# Mutations in a nanobody modelled against N-acetyltransferase GCN5

The target was N-acetyltransferase GCN5 from Lactococcus.

Target sequence: MCDKIKIRLLQLSDFEQIWLLWNSVPGVGLRQWDDSESGIAAFLKRNPTTCFVAEKSGSILGCMLSGNDGRRGFIYHATVRTDMHYHGIGKAMLTEVLRSLKIEGIKKVNLVCFIENDKAQEFWQSQGFSFRRDLTYMEKEI

Starting nanobody, numbered sequentially along the chain: QVQLQESGGGLVQPGGSLRLSCAASGTTFKYNFMGWYRQAPGKERELVASISRRKFTIYAESVEGRFTISRDNVKNTLYLQMNSLKPEDTAMYYCRDLDTDSWGQGTQVTVSS

Predicted structure:
Amino acid sequence: MCDKIKIRLLQLSDFEQIWLLWNSVPGVGLRQWDDSESGIAAFLKRNPTTCFVAEKSGSILGCMLSGNDGRRGFIYHATVRTDMHYHGIGKAMLTEVLRSLKIEGIKKVNLVCFIENDKAQEFWQSQGFSFRRDLTYMEKEI
Amino acid sequence: QVQLQESGGGLVQPGGSLRLSCAASGTTFKYNFMGWYRQAPGKERELVASISRRKFTIYAESVEGRFTISRDNVKNTLYLQMNSLKPEDTAMYYCRDLDTDSWGQGTQVTVSS
């Protein structure tokens, strides 16, 4: 009986637990079609080695999606349960994400988070991420 | 249109138990993810427990081991069994359909000696 937290590749069979996890914390910007089961399946098909979960005894405690376009990596939906005493979970997942993206030939990874999400911003800064205050985020539906 | 109605709240002594129910209508209940949330006076609404259509569950750390979320897909009813209640569990409890982002009106739980 293993009571240790395990970092492993995210599998589509994790979807229901991950979706519950995403909905359990503030600051996760869910998009109906991107974050549906089929949307996640498509994402995993393109990014089979760079999405991770933190698991303990079959329960998902954290999730971190990442992918790349051959130039930059991008992290999506990095989430750890709100009982945040598992400080090392986020770092452990990020370590695996960065290692895997590096194997893919990626040397820089980006992310966005809501400007009101101070805890997320503090975490990313503690992990060596820097603000790009000289850029503006823009998007368009197609 | 989804309609959610909570019931089962009330006044209880510390250490007591309550069972909350949420009757759902106007929804495909058995396919939807459901949750219980609570809001104490002066505080933000927080997750208590949620359950997927295949019955995976997440609990807030403060209630894990004491509360149990469950669902009856025949009766379209969500439940929260609340054991070993503490004064800090005092709050308005809300049922939420996570797929439609629909909320019930709430039921009050008060834990006081």
């Amino acid at each position: 009986m293993c009571d240790k937290i395990k970092i492993r590749l995210l599998q589509l069979s994790d979807f229901e637990q991950i979706w519950l996890l995403w909905n359990s914390v503030p600051g996760v910007g869910l998009r109906q079609w991107d974050d549906s089961e089929s949307g996640i399946a498509a994402f995993l098909k393109r990014n089979p080695t760079t999405c991770f979960v933190a698991e303990k005894s079959g329960s998902i405690l954290g999730c971190m999606l990442s992918g790349n376009d051959g130039r930059r990596g991008f992290i999506y939906h990095a989430t750890v349960r709100t009982d945040m005493h598992y400080h090392g979970i986020g770092k452990a997942m990020l370590t695996e994400v960065l290692r895997s993206l590096k194997i893919e030939g990626i040397k820089k990874v980006n992310l966005v988070c809501f400007i009101e999400n101070d805890k997320a911003q503090e975490f990313w800064q503690s992990q060596g991420f820097s603000f790009r205050r000289d850029l503006t985020y823009m998007e368009k539906e197609i | 249109q989804v309609q959610l109605q909570e019931s089962g709240g009330g006044l209880v002594q510390p250490g007591g138990s309550l069972r909350l129910s949420c009757a759902a209508s106007g929804t495909t209940f058995k396919y939807n993810f459901m949750g219980w949330y609570r809001q104490a006076p002066g505080k933000e609404r927080e997750l208590v427990a949620s359950i997927s259509r295949r019955k995976f569950t997440i609990y807030a750390e403060s209630v894990e081991g004491r509360f149990t979320i469950s669902r009856d897909n025949v009766k379209n009813t969500l439940y929260l069994q609340m054991n070993s209640l503490k004064p800090e569990d005092t709050a308005m409890y809300y049922c939420r359909d996570l797929d439609t982002d629909s909320w019930g009106q709430g039921t009050q739980v008060t834990v006081s000696s």

All structures and binding outcomes described here were computed predictions, not measurements.

## S to G at position 52 and R to G at position 53

The first mutant combined S to G at position 52 with R to G at position 53, and predicted affinity decreased sharply from that of the starting design. In CDR2, S52 had hydrogen-bonded to target E16 and rested against E16 and L20, while R53 had formed salt bridges with target E16 and E37. The mutant could not be placed reliably on the target. Glycine offers neither a hydroxyl nor a charge to these carboxylates, although the cost of each mutation could not be separated.

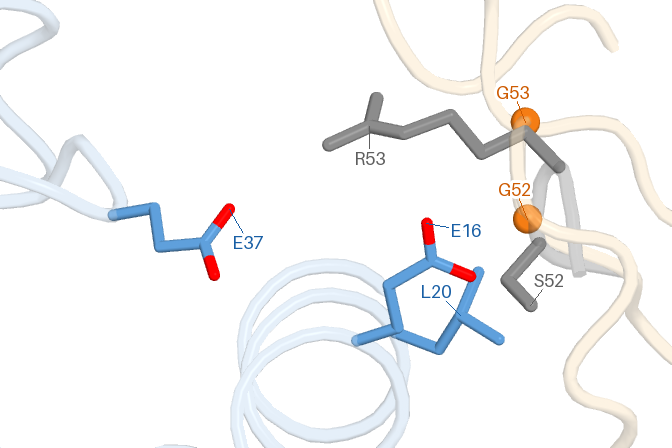
S to G at position 52 and R to G at position 53 near target E16, L20 and E37, with old side chains gray, new ones orange and target residues blue. Only one of the repeated predictions is pictured each time, with dashes for its possible hydrogen bonds; the text goes by what most predictions agree on, which may be fewer bonds.

## S to R at position 52

S to R at position 52 was predicted to weaken binding greatly, and no dependable pose emerged. Although arginine complements glutamate in charge, it probably could not fit where the short serine had reached target E16. The starting design remained the current lead.

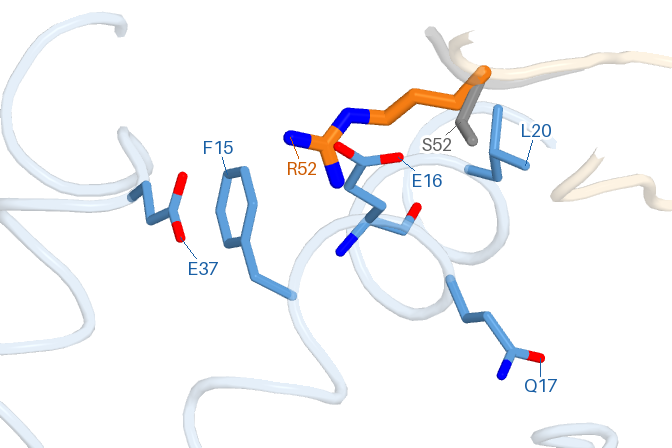
S to R at position 52, overlaid on the earlier design's pose, with target F15, E16, Q17, L20 and E37.

## I to V at position 51

With I to V at position 51, predicted binding was reduced and the pose became uncertain. This CDR2 isoleucine had only grazed target L20, so its contacts did not explain the loss. The shorter valine may have given the loop less internal support.

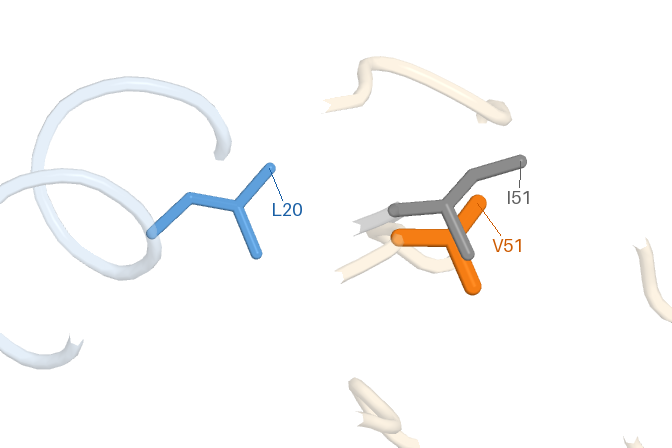
I to V at position 51, shown with target L20.

## S to G at position 50

Predicted affinity increased with S to G at position 50, and this mutant became the current lead. Both residues made only marginal contact with target L20 from CDR2. Elsewhere, the binder's L98 lost its packing on target W19 and now lay against N23. Removing the side chain may have let the surfaces settle differently, but the contacts gave no clear cause for the gain.

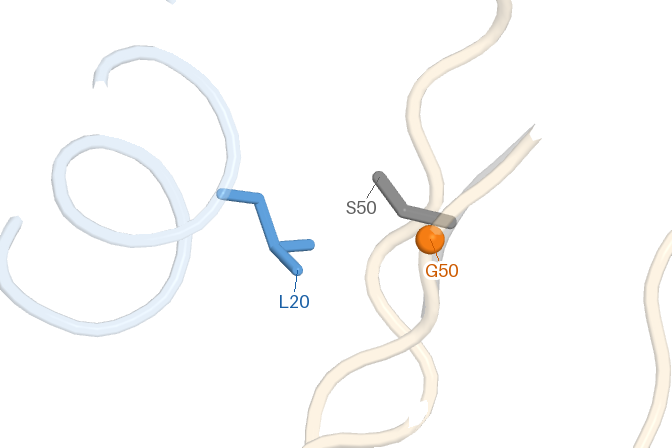
S to G at position 50, shown with target L20.

## R to K at position 53 and R to L at position 54

A mutant carrying R to K at position 53 and R to L at position 54 underperformed the current lead in silico by a wide margin. R53 had paired with target E16 and E37, and R54 had engaged E16 through a salt bridge, packing and a backbone hydrogen bond. No credible complex was obtained. Lysine keeps the charge with a different hydrogen-bonding geometry, whereas leucine abandons it, so either could have disturbed the pairing with this acidic patch.

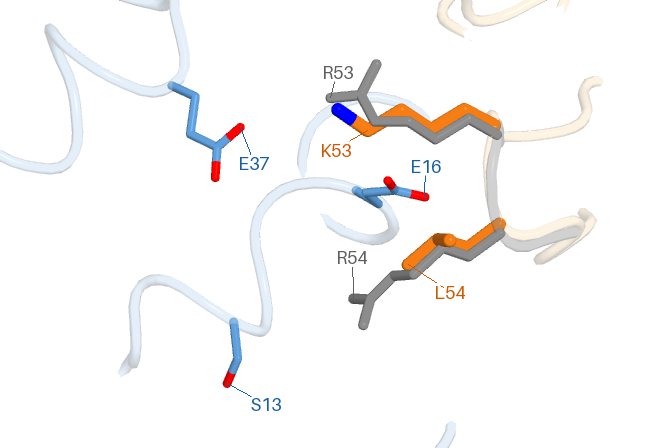
R to K at position 53 and R to L at position 54, with target S13, E16 and E37.

## L to V at position 98

L to V at position 98 greatly reduced predicted binding. The CDR3 leucine had packed against target N23, whereas the mutant had no well-defined pose. Valine is shorter and branches nearer the backbone, so it may have lacked the necessary reach.

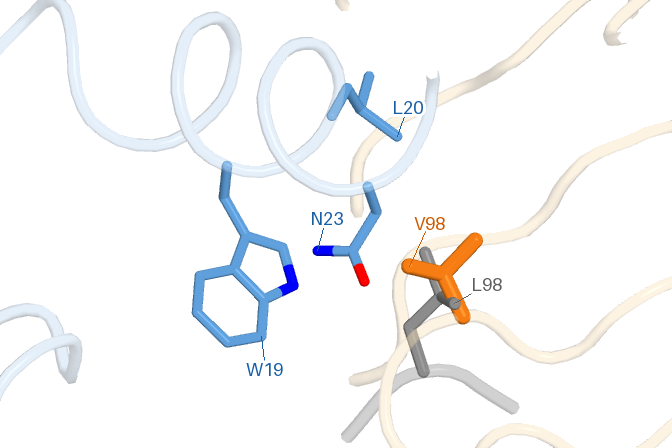
L to V at position 98, with target W19, L20 and N23.

## F to M at position 56

Predicted affinity fell steeply with F to M at position 56. The CDR2 phenylalanine had lain against target Q17, and its replacement left the binder's placement uncertain. Flexible methionine, though hydrophobic, probably could not reproduce the flat face of the ring.

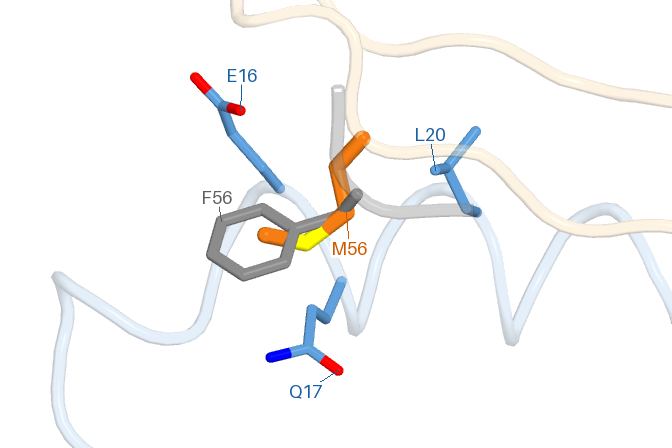
F to M at position 56, with target E16, Q17 and L20.

## R to S at position 54 and L to D at position 98

Together, R to S at position 54 and L to D at position 98 were predicted to weaken binding severely, with no reliable pose. Serine could not supply the salt bridge from R54 to target E16, and aspartate put a charge where leucine had packed on target N23. Either change might have been responsible.

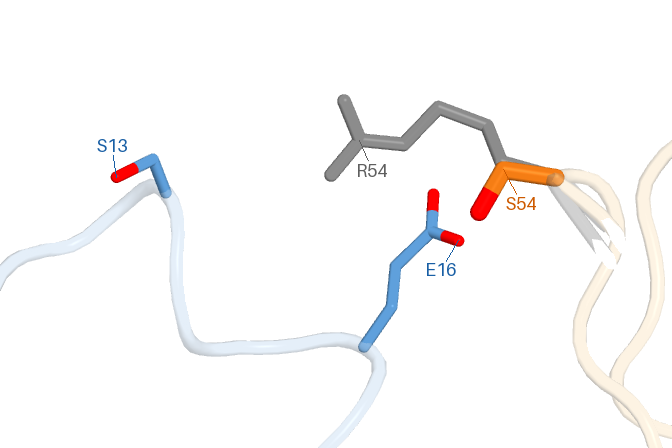
R to S at position 54, overlaid on the earlier design's pose, with target S13 and E16.

## F to L at position 33 and F to V at position 56

Pairing F to L at position 33 with F to V at position 56 produced a large decrease in predicted affinity. F33, in CDR1, had packed against target E16, W19 and L20, and F56 against Q17. The mutant gave no trustworthy complex. Losing the ring at position 56 could have sufficed, as the methionine mutant suggested, so the effect of leucine at position 33 remained unknown.

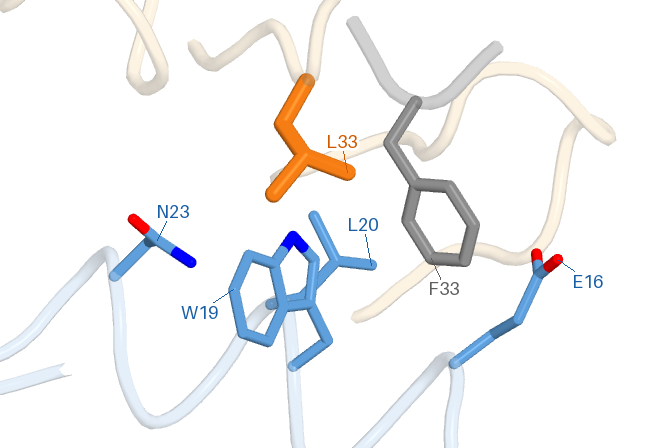
F to L at position 33, with target E16, W19, L20 and N23.

## R to Y at position 96

The mutant with R to Y at position 96 badly underperformed in silico and adopted no convincing pose. This CDR3 arginine had made only faint contact with target N23, too little to explain the result. A rigid ring may have been hard to accommodate in place of the flexible, charged chain.

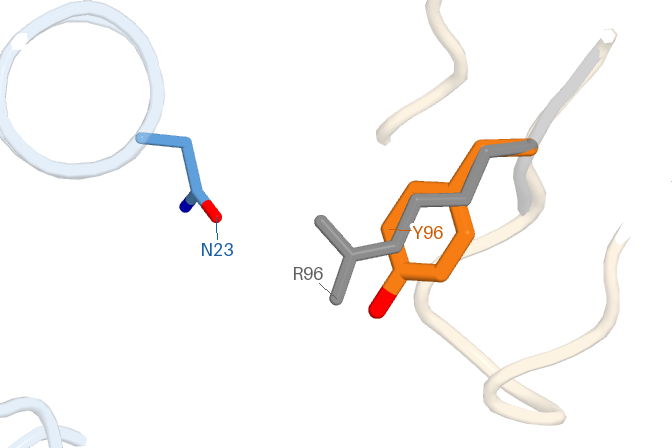
R to Y at position 96, overlaid on the earlier design's pose, with target N23.

## F to W at position 56

Predicted binding was essentially unchanged by F to W at position 56, and the current lead was retained. Tryptophan packed on target Q17 as phenylalanine had. Set beside methionine, this suggested that an aromatic face mattered here, while a larger ring added nothing.

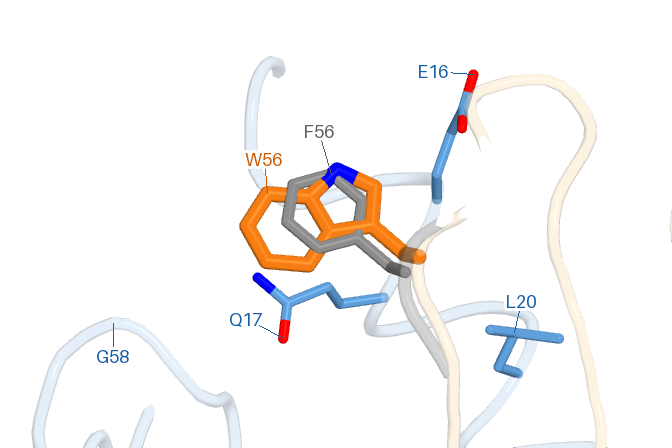
F to W at position 56, with target E16, Q17, L20 and G58.

## S to R at position 52, with G50 present

S to R at position 52, now made in the current lead carrying G50, again lowered predicted affinity sharply. Serine had hydrogen-bonded to and packed on target E16, while the arginine mutant had no secure pose. The nearby glycine apparently did not make room for so long a side chain.

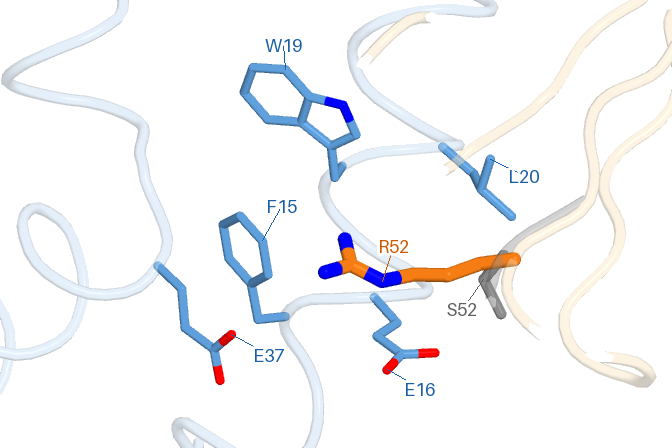
S to R at position 52, overlaid on the earlier design's pose, with target F15, E16, W19, L20 and E37.

## Y to E at position 31 and I to L at position 58

With Y to E at position 31 and I to L at position 58, predicted binding was improved, and both mutations entered the current lead. Position 31, in CDR1, had no persistent target contact before or after. In CDR2, L58 packed on target L20, L21 and S24, just as I58 had. Leucine's branching may have suited this largely hydrophobic patch, but the unchanged contacts left the gain unexplained, and neither mutation was tested alone.

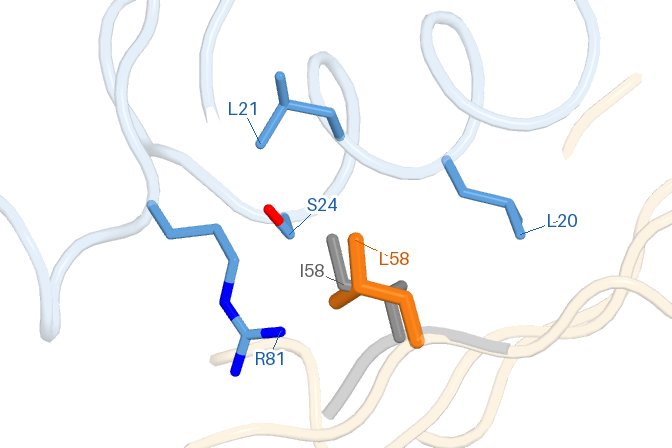
I to L at position 58, with target L20, L21, S24 and R81.

## F to A at position 33

F to A at position 33 was predicted to strengthen binding and was carried into the current lead. Phenylalanine had packed on target E16, W19 and L20, whereas alanine merely brushed W19 and L20. Meanwhile, the binder's D99 gained a hydrogen bond to W19. Removing the ring plausibly gave CDR3 access to the tryptophan, exchanging bulk for a polar interaction.

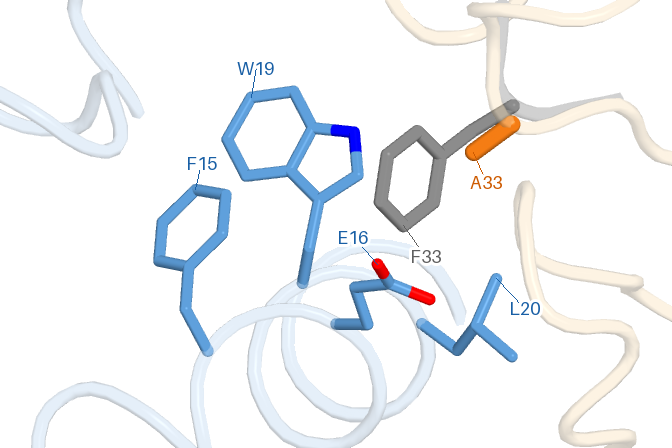
F to A at position 33, with target F15, E16, W19 and L20.

## G to Q at position 50

Predicted affinity decreased with G to Q at position 50, so glycine was kept. Where glycine had scarcely met target L20, glutamine packed against it and hydrogen-bonded to its backbone. The added contacts thus did not pay off. Since glycine had also outperformed serine in silico, a side chain here may have crowded the interface or buried polar atoms at a cost.

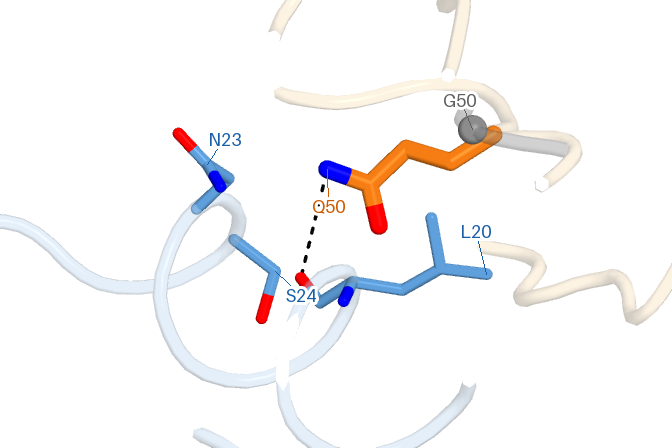
G to Q at position 50, with target L20, N23 and S24.

## The resulting design

The best design overall carried Y to E at position 31, F to A at position 33, S to G at position 50 and I to L at position 58. Its predicted affinity was far above that of the starting design, and its interface was modelled with confidence.

Final sequence: QVQLQESGGGLVQPGGSLRLSCAASGTTFKENAMGWYRQAPGKERELVAGISRRKFTLYAESVEGRFTISRDNVKNTLYLQMNSLKPEDTAMYYCRDLDTDSWGQGTQVTVSS

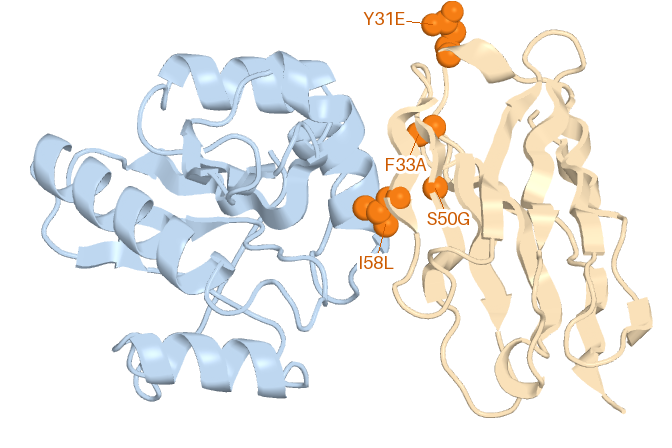
The whole final complex, with the target pale blue, the binder pale orange and side chains that differ from the start as orange spheres.

## What the predictions favored against this target

The modelled interface centred on the target helix running from E16 to S24. At target E16, the predictions favored a small hydrogen-bonding residue at binder position 52 and arginine at 54. R53 was retained, but it was never mutated alone and its salt bridges were not among the final contacts. Further along the helix, they favored an aromatic ring at 56 against target Q17 and leucine at 98 against N23. An aliphatic side chain at 58, finally leucine, covered target L20, L21 and S24.

Other contacts completed the site. The binder's D99 hydrogen-bonded to target W19, R96 to N23, and framework Y37 to the N23 backbone, while L47 packed on S24. Binder Y59, through a backbone hydrogen bond, and E64, through a salt bridge, held target loop residue R81. Binder E61 lay against the like-charged target D83, a possible liability that went untested.

Facing target W19 and L20, the predictions favored small residues, alanine at binder position 33 and glycine at 50, over larger ones that made more contact. They disfavored arginine at 52, non-aromatic residues at 56, tyrosine at 96, valine at 51 or 98, and the combinations that removed arginine from 53 or 54.